# Shaping a nanobody interface with ribosomal protein mL53

The starting design is a nanobody (VHH) that rests its CDR2 and neighbouring framework against the large ribosomal subunit protein mL53 from Dothideomycetes. All structures and outcomes here are computed: each verdict rests on a prediction, with no experiment behind it.

Target sequence: MLTKYITTVTTSFSPFNPRSGKTARTFLAMLPPNARADGMTIDVKLLPRAQMNLPATLGLKFKDGKELKLDLEKLKIREIQNEVDRHSRTLKRKEDLTGN

Starting binder: EVQLVESGGRLVRTGGSLRLSCAASGDPGIIPLMGWFRQAPGKEREVVAEIFIVNGFSLHADFVKGRFTISRDNAKNTVYLQMNSLKPEDTAVYYCAAIVNGDRAQSEEHWGQGTQVTVSS

Structure prediction before any mutation:
């Protein structure tokens, strides 16, 4: 998953939700260890057990200002990776063409 | 199979600090996630903090934000929970957990026996 062009990650999930909790944790585990030091804003709300059935959310903002809102109840991690990489490759192509 | 041993729970005064430790023993293989949970009498177990072993990225529940910090020592397979500005509401049994994600299966969870933290007013 190409994360270079992500500026903001916002997510809310419960560790006790067997599907969306696993998906959210898997996504977060793919982030580079220096992401925050490199300027990525990461805002995570861990929902308590009493709120485990609330919908889990994943919001992404890219360097060009594009925002994705990804439904953790419907999307598997592979589909999330594909959505991220689709936009990241567009930004990489633009960056390569401008010499940056 | 992994075995988890918590330590460091004790009686402290309101406003005090305490550091909990959780050592993973045996041959656990790769543990992608470790965390701290707590359970007060008459309440359900709730998440306090989690840390991803592979990238060191940590997460904290809102109710402990700014007061508790999870950290790790991968060389010792140990995680820590630094607890500052303790309140009587923090009185609970604190449990360490290790989570191994299976292939298509649900997460495999391993729990310690817990360590008692008591905060006096």
């Amino acid at each position: 998953m190409l994360t270079k062009y992500i500026t903001t990650v916002t997510t809310s999930f419960s560790p006790f939700n067997p599907r969306s909790g696993k998906t959210a944790r898997t996504f977060l585990a793919m982030l580079p260890p220096n992401a925050r030091a490199d300027g990525m804003t990461i805002d995570v709300k861990l929902l308590p057990r009493a709120q485990m059935n609330l919908p889990a959310t994943l919001g992404l903002k890219f360097k060009d200002g594009k925002e994705l809102k990804l439904d953790l109840e419907k999307l598997k991690i592979r589909e999330i990776q594909n959505e991220v990489d689709r936009h990241s490759r567009t930004l990489k192509r633009k960056e390569d063409l401008t010499g940056n | 199979e992994v075995q988890l041993v918590e330590s460091g729970g004790r009686l402290v005064r309101t406003g005090g600090s305490l550091r909990l430790s959780c050592a993973a023993s045996g041959d656990p293989g790769i543990i992608p996630l470790m965390g701290w949970f707590r359970q007060a009498p008459g309440k359900e177990r709730e998440v306090v903090a989690e840390i991803f072993i592979v990238n060191g990225f940590s997460l904290h529940a809102d109710f402990v934000k700014g007061r508790f910090t999870i950290s790790r020592d991968n060389a010792k397979n140990t995680v820590y929970l630094q607890m500052n500005s303790l309140k009587p509401e923090d009185t609970a049994v604190y449990y360490c957990a290790a989570i191994v994600n299976g292939d298509r299966a649900q997460s495999e969870e391993h729990w310690g026996q817990g360590t008692q933290v008591t905060v006096s007013s």

Numbering runs sequentially along each chain, without an antibody scheme. The binder's F52 lies against target helix residues R25, L28 and A29, and target R25 also meets binder L33 and forms a salt bridge with binder E50. The binder's N55 hydrogen-bonds to the backbone at the end of that helix, while its F57 and L59 cover strand residues I42, V44 and L46 of the target. In the framework, F37 contacts target F16, V47 contacts target P15 and L46, and E44 pairs with target R49.

## Round 1: L59W

With L59W, the modelled interface deteriorates. The binder's leucine fits against target V44 and L46, and tryptophan may be too bulky for that spot. The variant has no dependable placement, so its contacts are unknown. The starting design remains the running best.

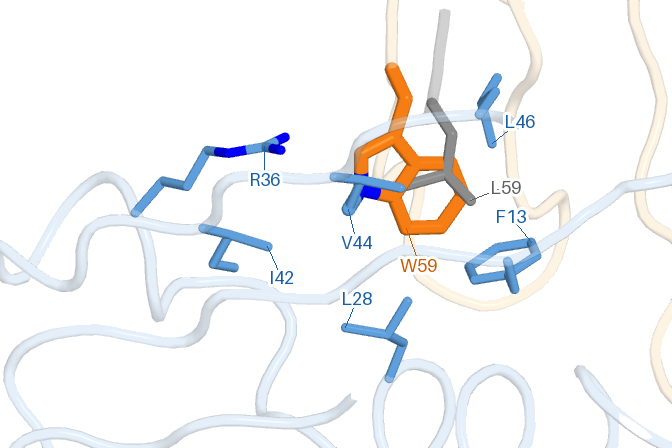
L59W near target L28, V44 and L46, with the old side chain gray, the new one orange and target residues blue. Throughout, dashed lines are the polar contacts of just the one model drawn; the text follows the consensus of the predictions, so the two can differ.

## Round 2: F52R+L59V

F52R+L59V makes the modelled interface deteriorate sharply, leaving the binder's position uncertain. Arginine brings a positive charge to where the ring met target R25, L28 and A29, and valine shortens the reach toward target V44 and L46. Either change could be responsible, and neither is kept.

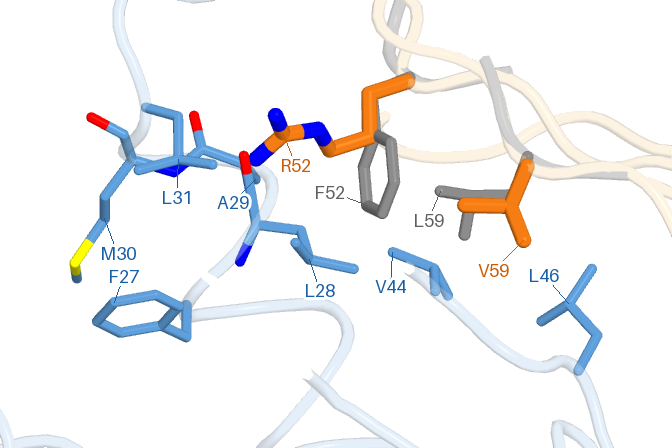
F52R+L59V laid onto the earlier design's pose, near target L28, A29, V44 and L46.

## Round 3: F52Y+N101H

After F52Y+N101H, the modelled interface is essentially unchanged. Tyrosine preserves the ring's contacts with target R25, L28 and A29, while histidine gives up the faint touch of binder N101 on target K22 and T26. Elsewhere, binder E46 gains a hydrogen bond to the backbone of target R49, and binder E50 loses its packing against target P15. The running best stays as it is.

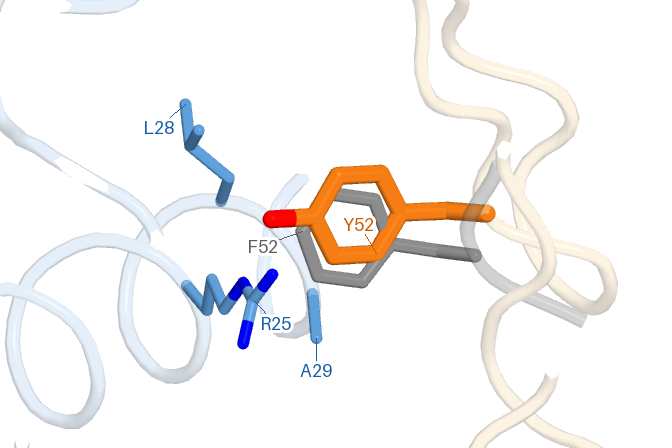
F52Y beside target R25, L28 and A29.

## Round 4: V54L+A105K

Under V54L+A105K, the modelled interface deteriorates. The binder's V54 only grazes target A29, as its A105 does target K22. Lysine might repel that target lysine, but the variant cannot be placed reliably, and such light contacts leave the cause open. Both changes are dropped.

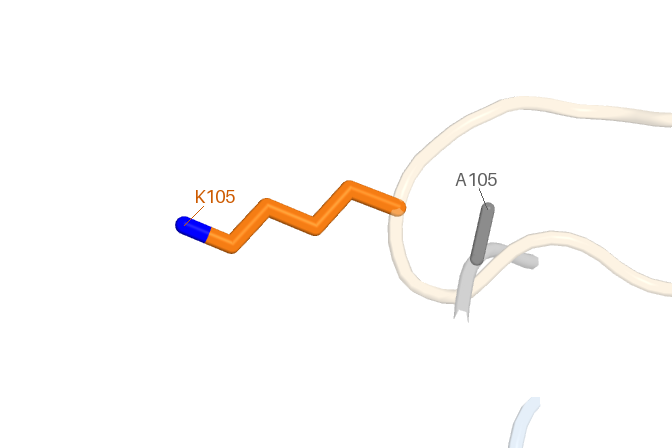
A105K laid onto the earlier design's pose, with no target residue close enough to draw.

## Round 5: E50D

E50D is made alone, and the modelled interface deteriorates severely. The binder's glutamate lies against target P15 and pairs with target R25. Aspartate has the same charge but is one methylene shorter, which suggests that the salt bridge depends on reach. No trustworthy pose emerges to confirm this, and glutamate stays.

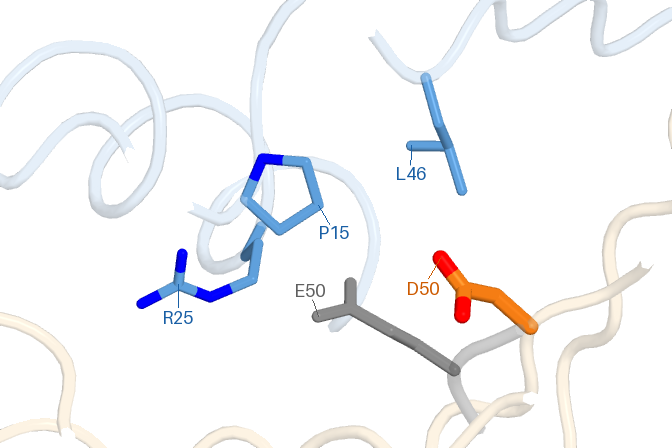
E50D among target P15, R25 and L46.

## Round 6: F52E

With F52E, the modelled interface deteriorates greatly, and no clear docking is predicted. An acid might seem a good partner for target R25, but the binder's ring also covers target L28 and A29. A charged group probably substitutes poorly for that broad, nonpolar face. Phenylalanine is retained.

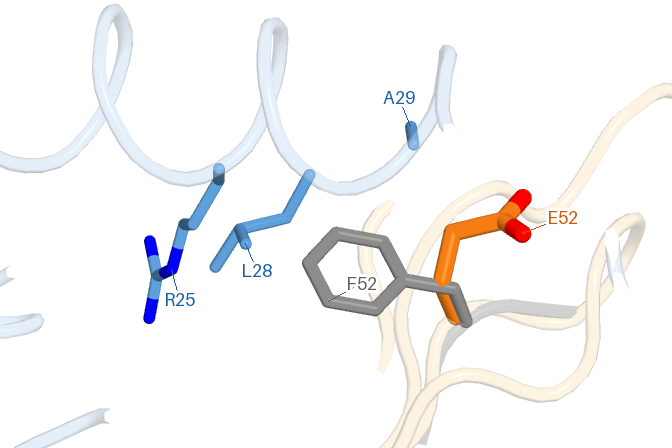
F52E laid onto the earlier design's pose, beside target R25, L28 and A29.

## Round 7: G102T+E108Y

With G102T+E108Y, both in CDR3, the modelled interface improves. Where glycine only brushed target K22, T102 hydrogen-bonds to it through the backbone, as does the neighbouring binder D103. Binder Y108 lightly meets target P15 and R25, whereas the glutamate had no lasting contact. The binder's A105 also settles against target P18, and its V47 against target F16.

The loop may be better seated, though the two changes cannot be credited separately. This variant becomes the running best.

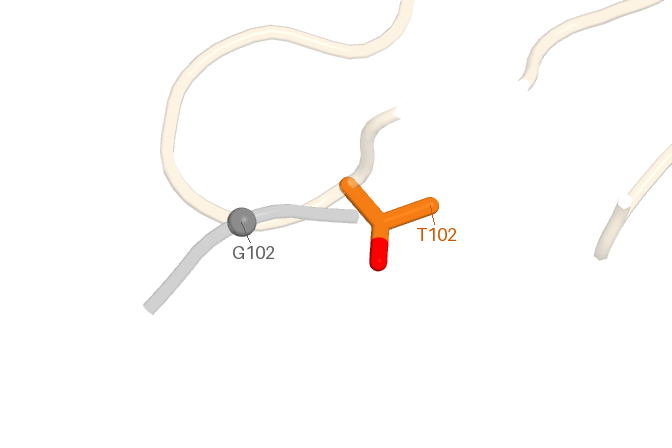
G102T, with no target residue near enough to be shown.

## Round 8: F52Y+S58E

F52Y+S58E leaves the modelled interface about level. Tyrosine again keeps the contacts with target R25, L28 and A29. Binder position 58 bonds to target R36 through its backbone both before and after, and the glutamate adds no salt bridge. Neither change is carried forward.

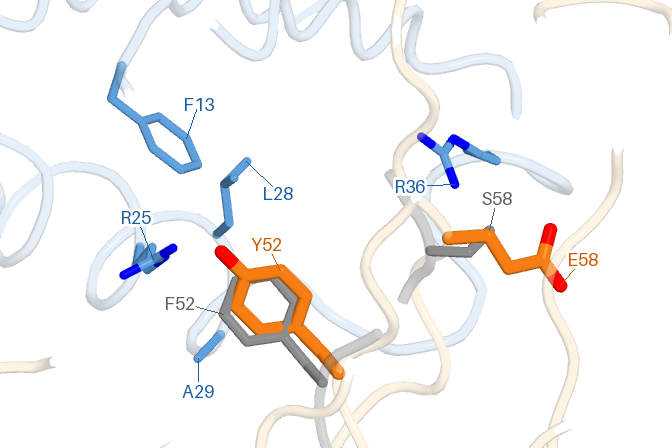
F52Y+S58E with target R25, L28, A29 and R36.

## Round 9: F57Y+Y108Q

Following F57Y+Y108Q, the modelled interface deteriorates steeply. In the running best, F57 sits against target L31 and I42, and Y108 skims target P15 and R25. An added hydroxyl may crowd the first site, or losing the ring may unsettle the second. Without a credible pose, the contacts cannot decide between these, and the pair is discarded.

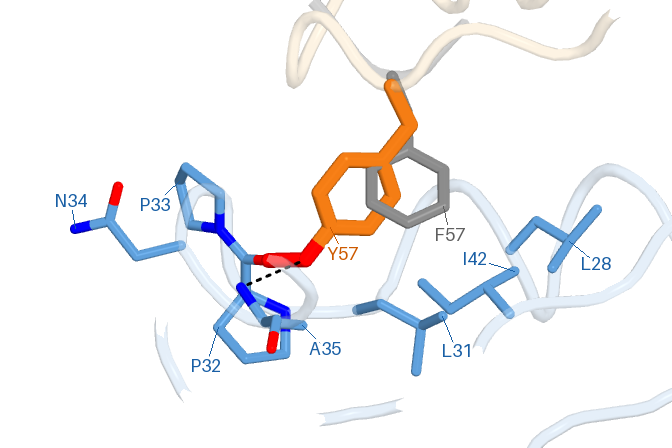
F57Y near target L28, L31, P33 and I42.

## Round 10: F57V

With F57V alone, the modelled interface improves greatly. The ring's packing against target L31 and I42 gives way to light valine contacts with target L28, R36 and I42, and binder S58 gains a side-chain hydrogen bond to target R36. A plausible reading is that the ring was too large to let CDR2 settle, so a residue in close contact can still be a poor fit. V57 joins the running best.

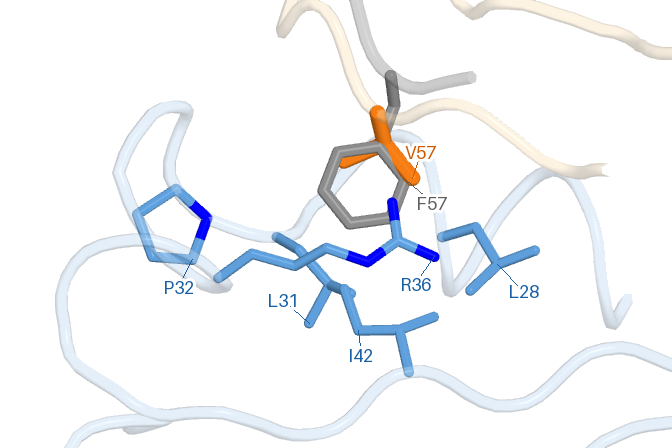
F57V among target L28, L31, R36 and I42.

## Round 11: F52W+R104W

F52W+R104W causes the modelled interface to deteriorate sharply. Binder W52 still covers target R25, L28 and A29, but W104 loses the arginine's glancing contact with target K22. Nearby, binder A105 shifts from target P18 to K22, and binder Q106 loses both its backbone bond with target P18 and its packing against target K22.

These losses point to a disturbed CDR3, although the larger ring at position 52 may contribute. The running best stands.

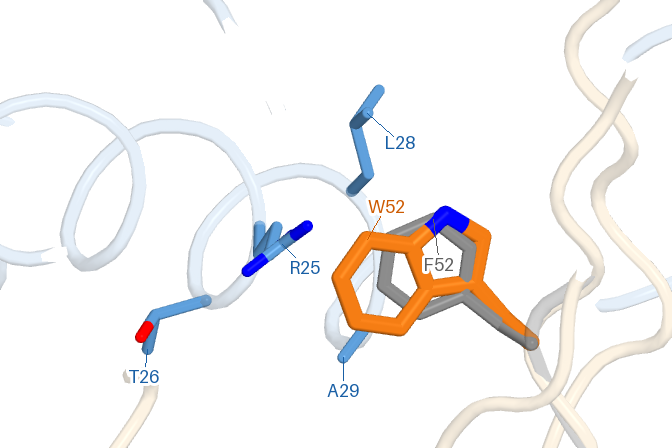
F52W beside target R25, T26, L28 and A29.

## Round 12: S58A+Q106W

Given S58A+Q106W, the modelled interface improves. Alanine gives up serine's side-chain bond to target R36 but retains the backbone one. Tryptophan keeps glutamine's backbone bond with target P18 and its contact with target K22. It also lies against target R25, bonds to that residue through its own backbone, and hydrogen-bonds to target T26.

An indole offers both a broad face and a hydrogen-bond donor, which could suit this helix, but its effect is not isolated. Both changes enter the running best.

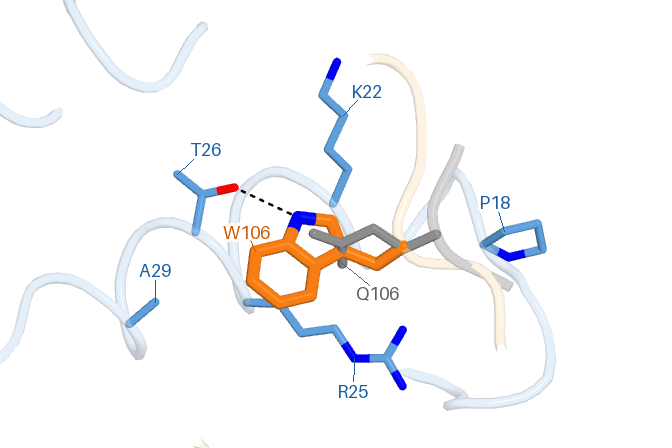
Q106W with target P18, K22, R25 and T26.

## Round 13: N55D+W106T

With N55D+W106T, the modelled interface deteriorates severely, and the binder has no reliable placement. In the running best, N55 bonds to the backbone of target L28, A29 and L31, and aspartate cannot donate hydrogen bonds to carbonyls as an amide can. Threonine meanwhile removes the indole from target K22, R25 and T26. Both losses may matter, and the pair is set aside.

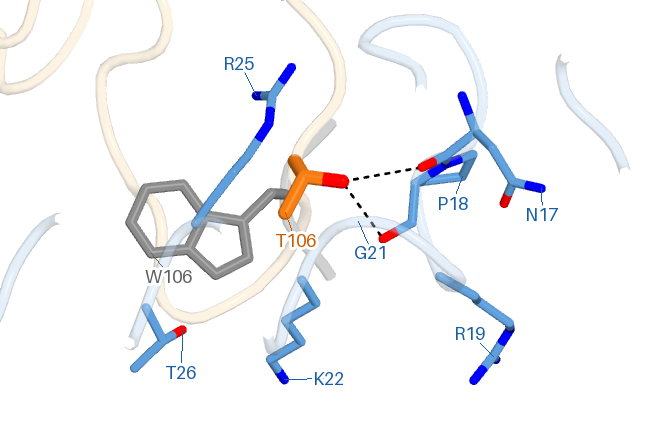
W106T near target P18, K22, R25 and T26.

## Round 14: F52L+W106T

When F52L+W106T is introduced, the modelled interface deteriorates heavily. Binder L52 holds target L28 but loses R25 and A29. Binder T106 still meets target P18, K22 and R25, yet lacks the packing on R25 and the bond to T26. The binder's R104 also loses its backbone bond to target K22, and its A105 no longer packs against target P18.

New contacts, including a salt bridge from binder K65 to target D43, apparently do not compensate. Both aromatic residues stay.

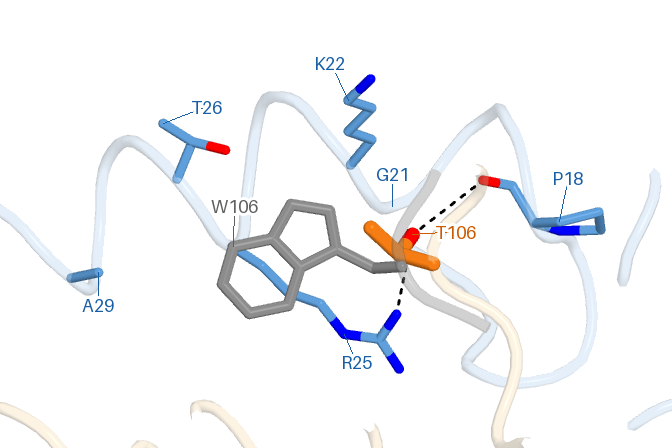
W106T alongside target P18, K22, R25, T26 and A29.

## Round 15: V57T+L59A

V57T+L59A makes the modelled interface deteriorate greatly. In the running best, V57 rests on target I42, which the more polar threonine only grazes. Alanine keeps leucine's contacts with target V44 and L46 but falls short of target L28. Poorer coverage of this nonpolar patch seems to outweigh gains between binder E50 and target L46 and between binder K65 and target D43. Neither change is adopted.

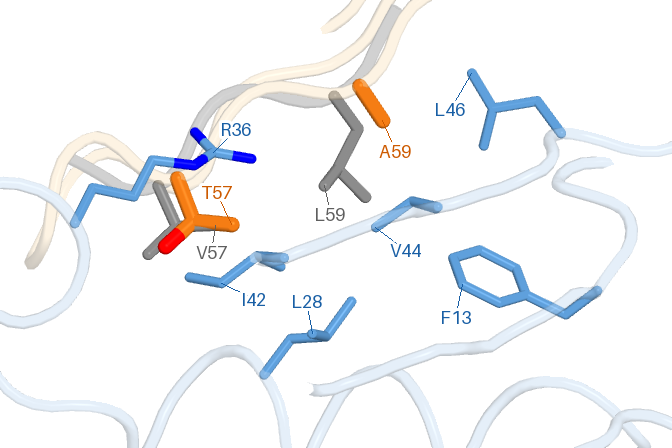
V57T+L59A near target L28, I42, V44 and L46.

## Round 16: A105G+W106T

Under A105G+W106T, the modelled interface deteriorates. Glycine only skims target P18, where alanine packed, and threonine again forfeits the packing on target R25 and the bond to target T26. Binder N55 gains contact with target A29, but binder V57 loosens from target I42, and binder R104 loses its bond to target K22. Smaller side chains may leave CDR3 less well supported. The running best is unchanged.

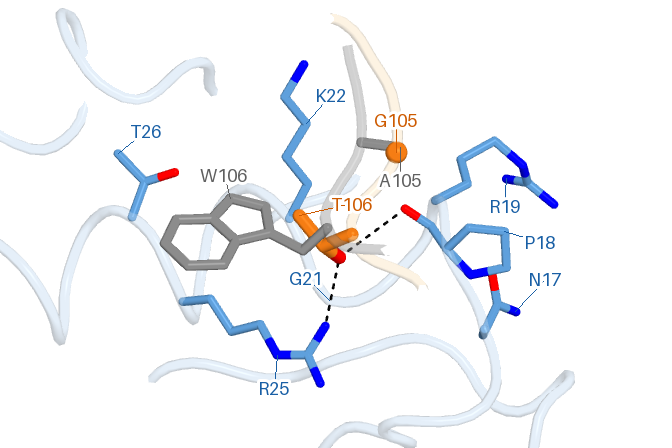
A105G+W106T near target P18, K22, R25 and T26.

## The resulting design

The best design overall comes from round 12 and carries F57V+S58A+G102T+Q106W+E108Y. Its modelled interface is greatly improved over the start and is predicted with confidence.

Final binder: EVQLVESGGRLVRTGGSLRLSCAASGDPGIIPLMGWFRQAPGKEREVVAEIFIVNGVALHADFVKGRFTISRDNAKNTVYLQMNSLKPEDTAVYYCAAIVNTDRAWSYEHWGQGTQVTVSS

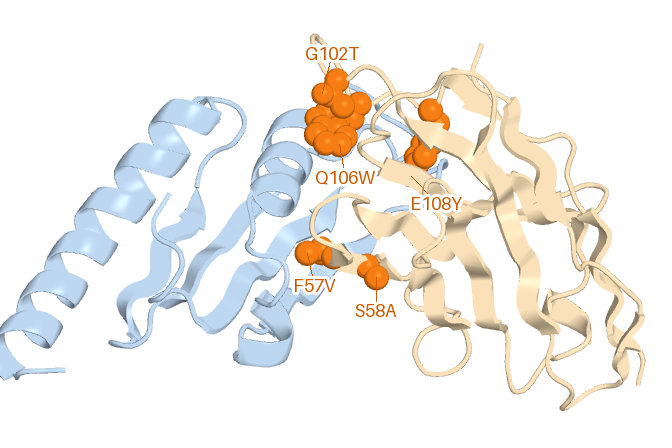
The whole final complex, with the target pale blue, the binder pale orange and side chains that differ from the start as orange spheres.

## What this target wants from a binder

The predictions favor surrounding target R25 with a full-length glutamate at binder position 50, phenylalanine or tyrosine at 52, and tryptophan at 106. In CDR3, they favor T102 together with Y108, and a loop in which A105 and the backbone of residues 104 and 106 engage target P18 and K22.

Toward the target's nonpolar strands, the favored binder has a compact valine at 57 and leucine at 59. Asparagine at 55 caps the helix end, and framework F37 and V47 cover the target's P15 and F16. Binder position 58 appears more tolerant, since its backbone supplies the bond to target R36.

The predictions argue against a shorter acid at 50, a charge at 52, and large rings at 57 or 59. They also disfavor aspartate at 55, tryptophan at 104, and smaller side chains at 52, 59 or 106, though that evidence comes largely from paired changes.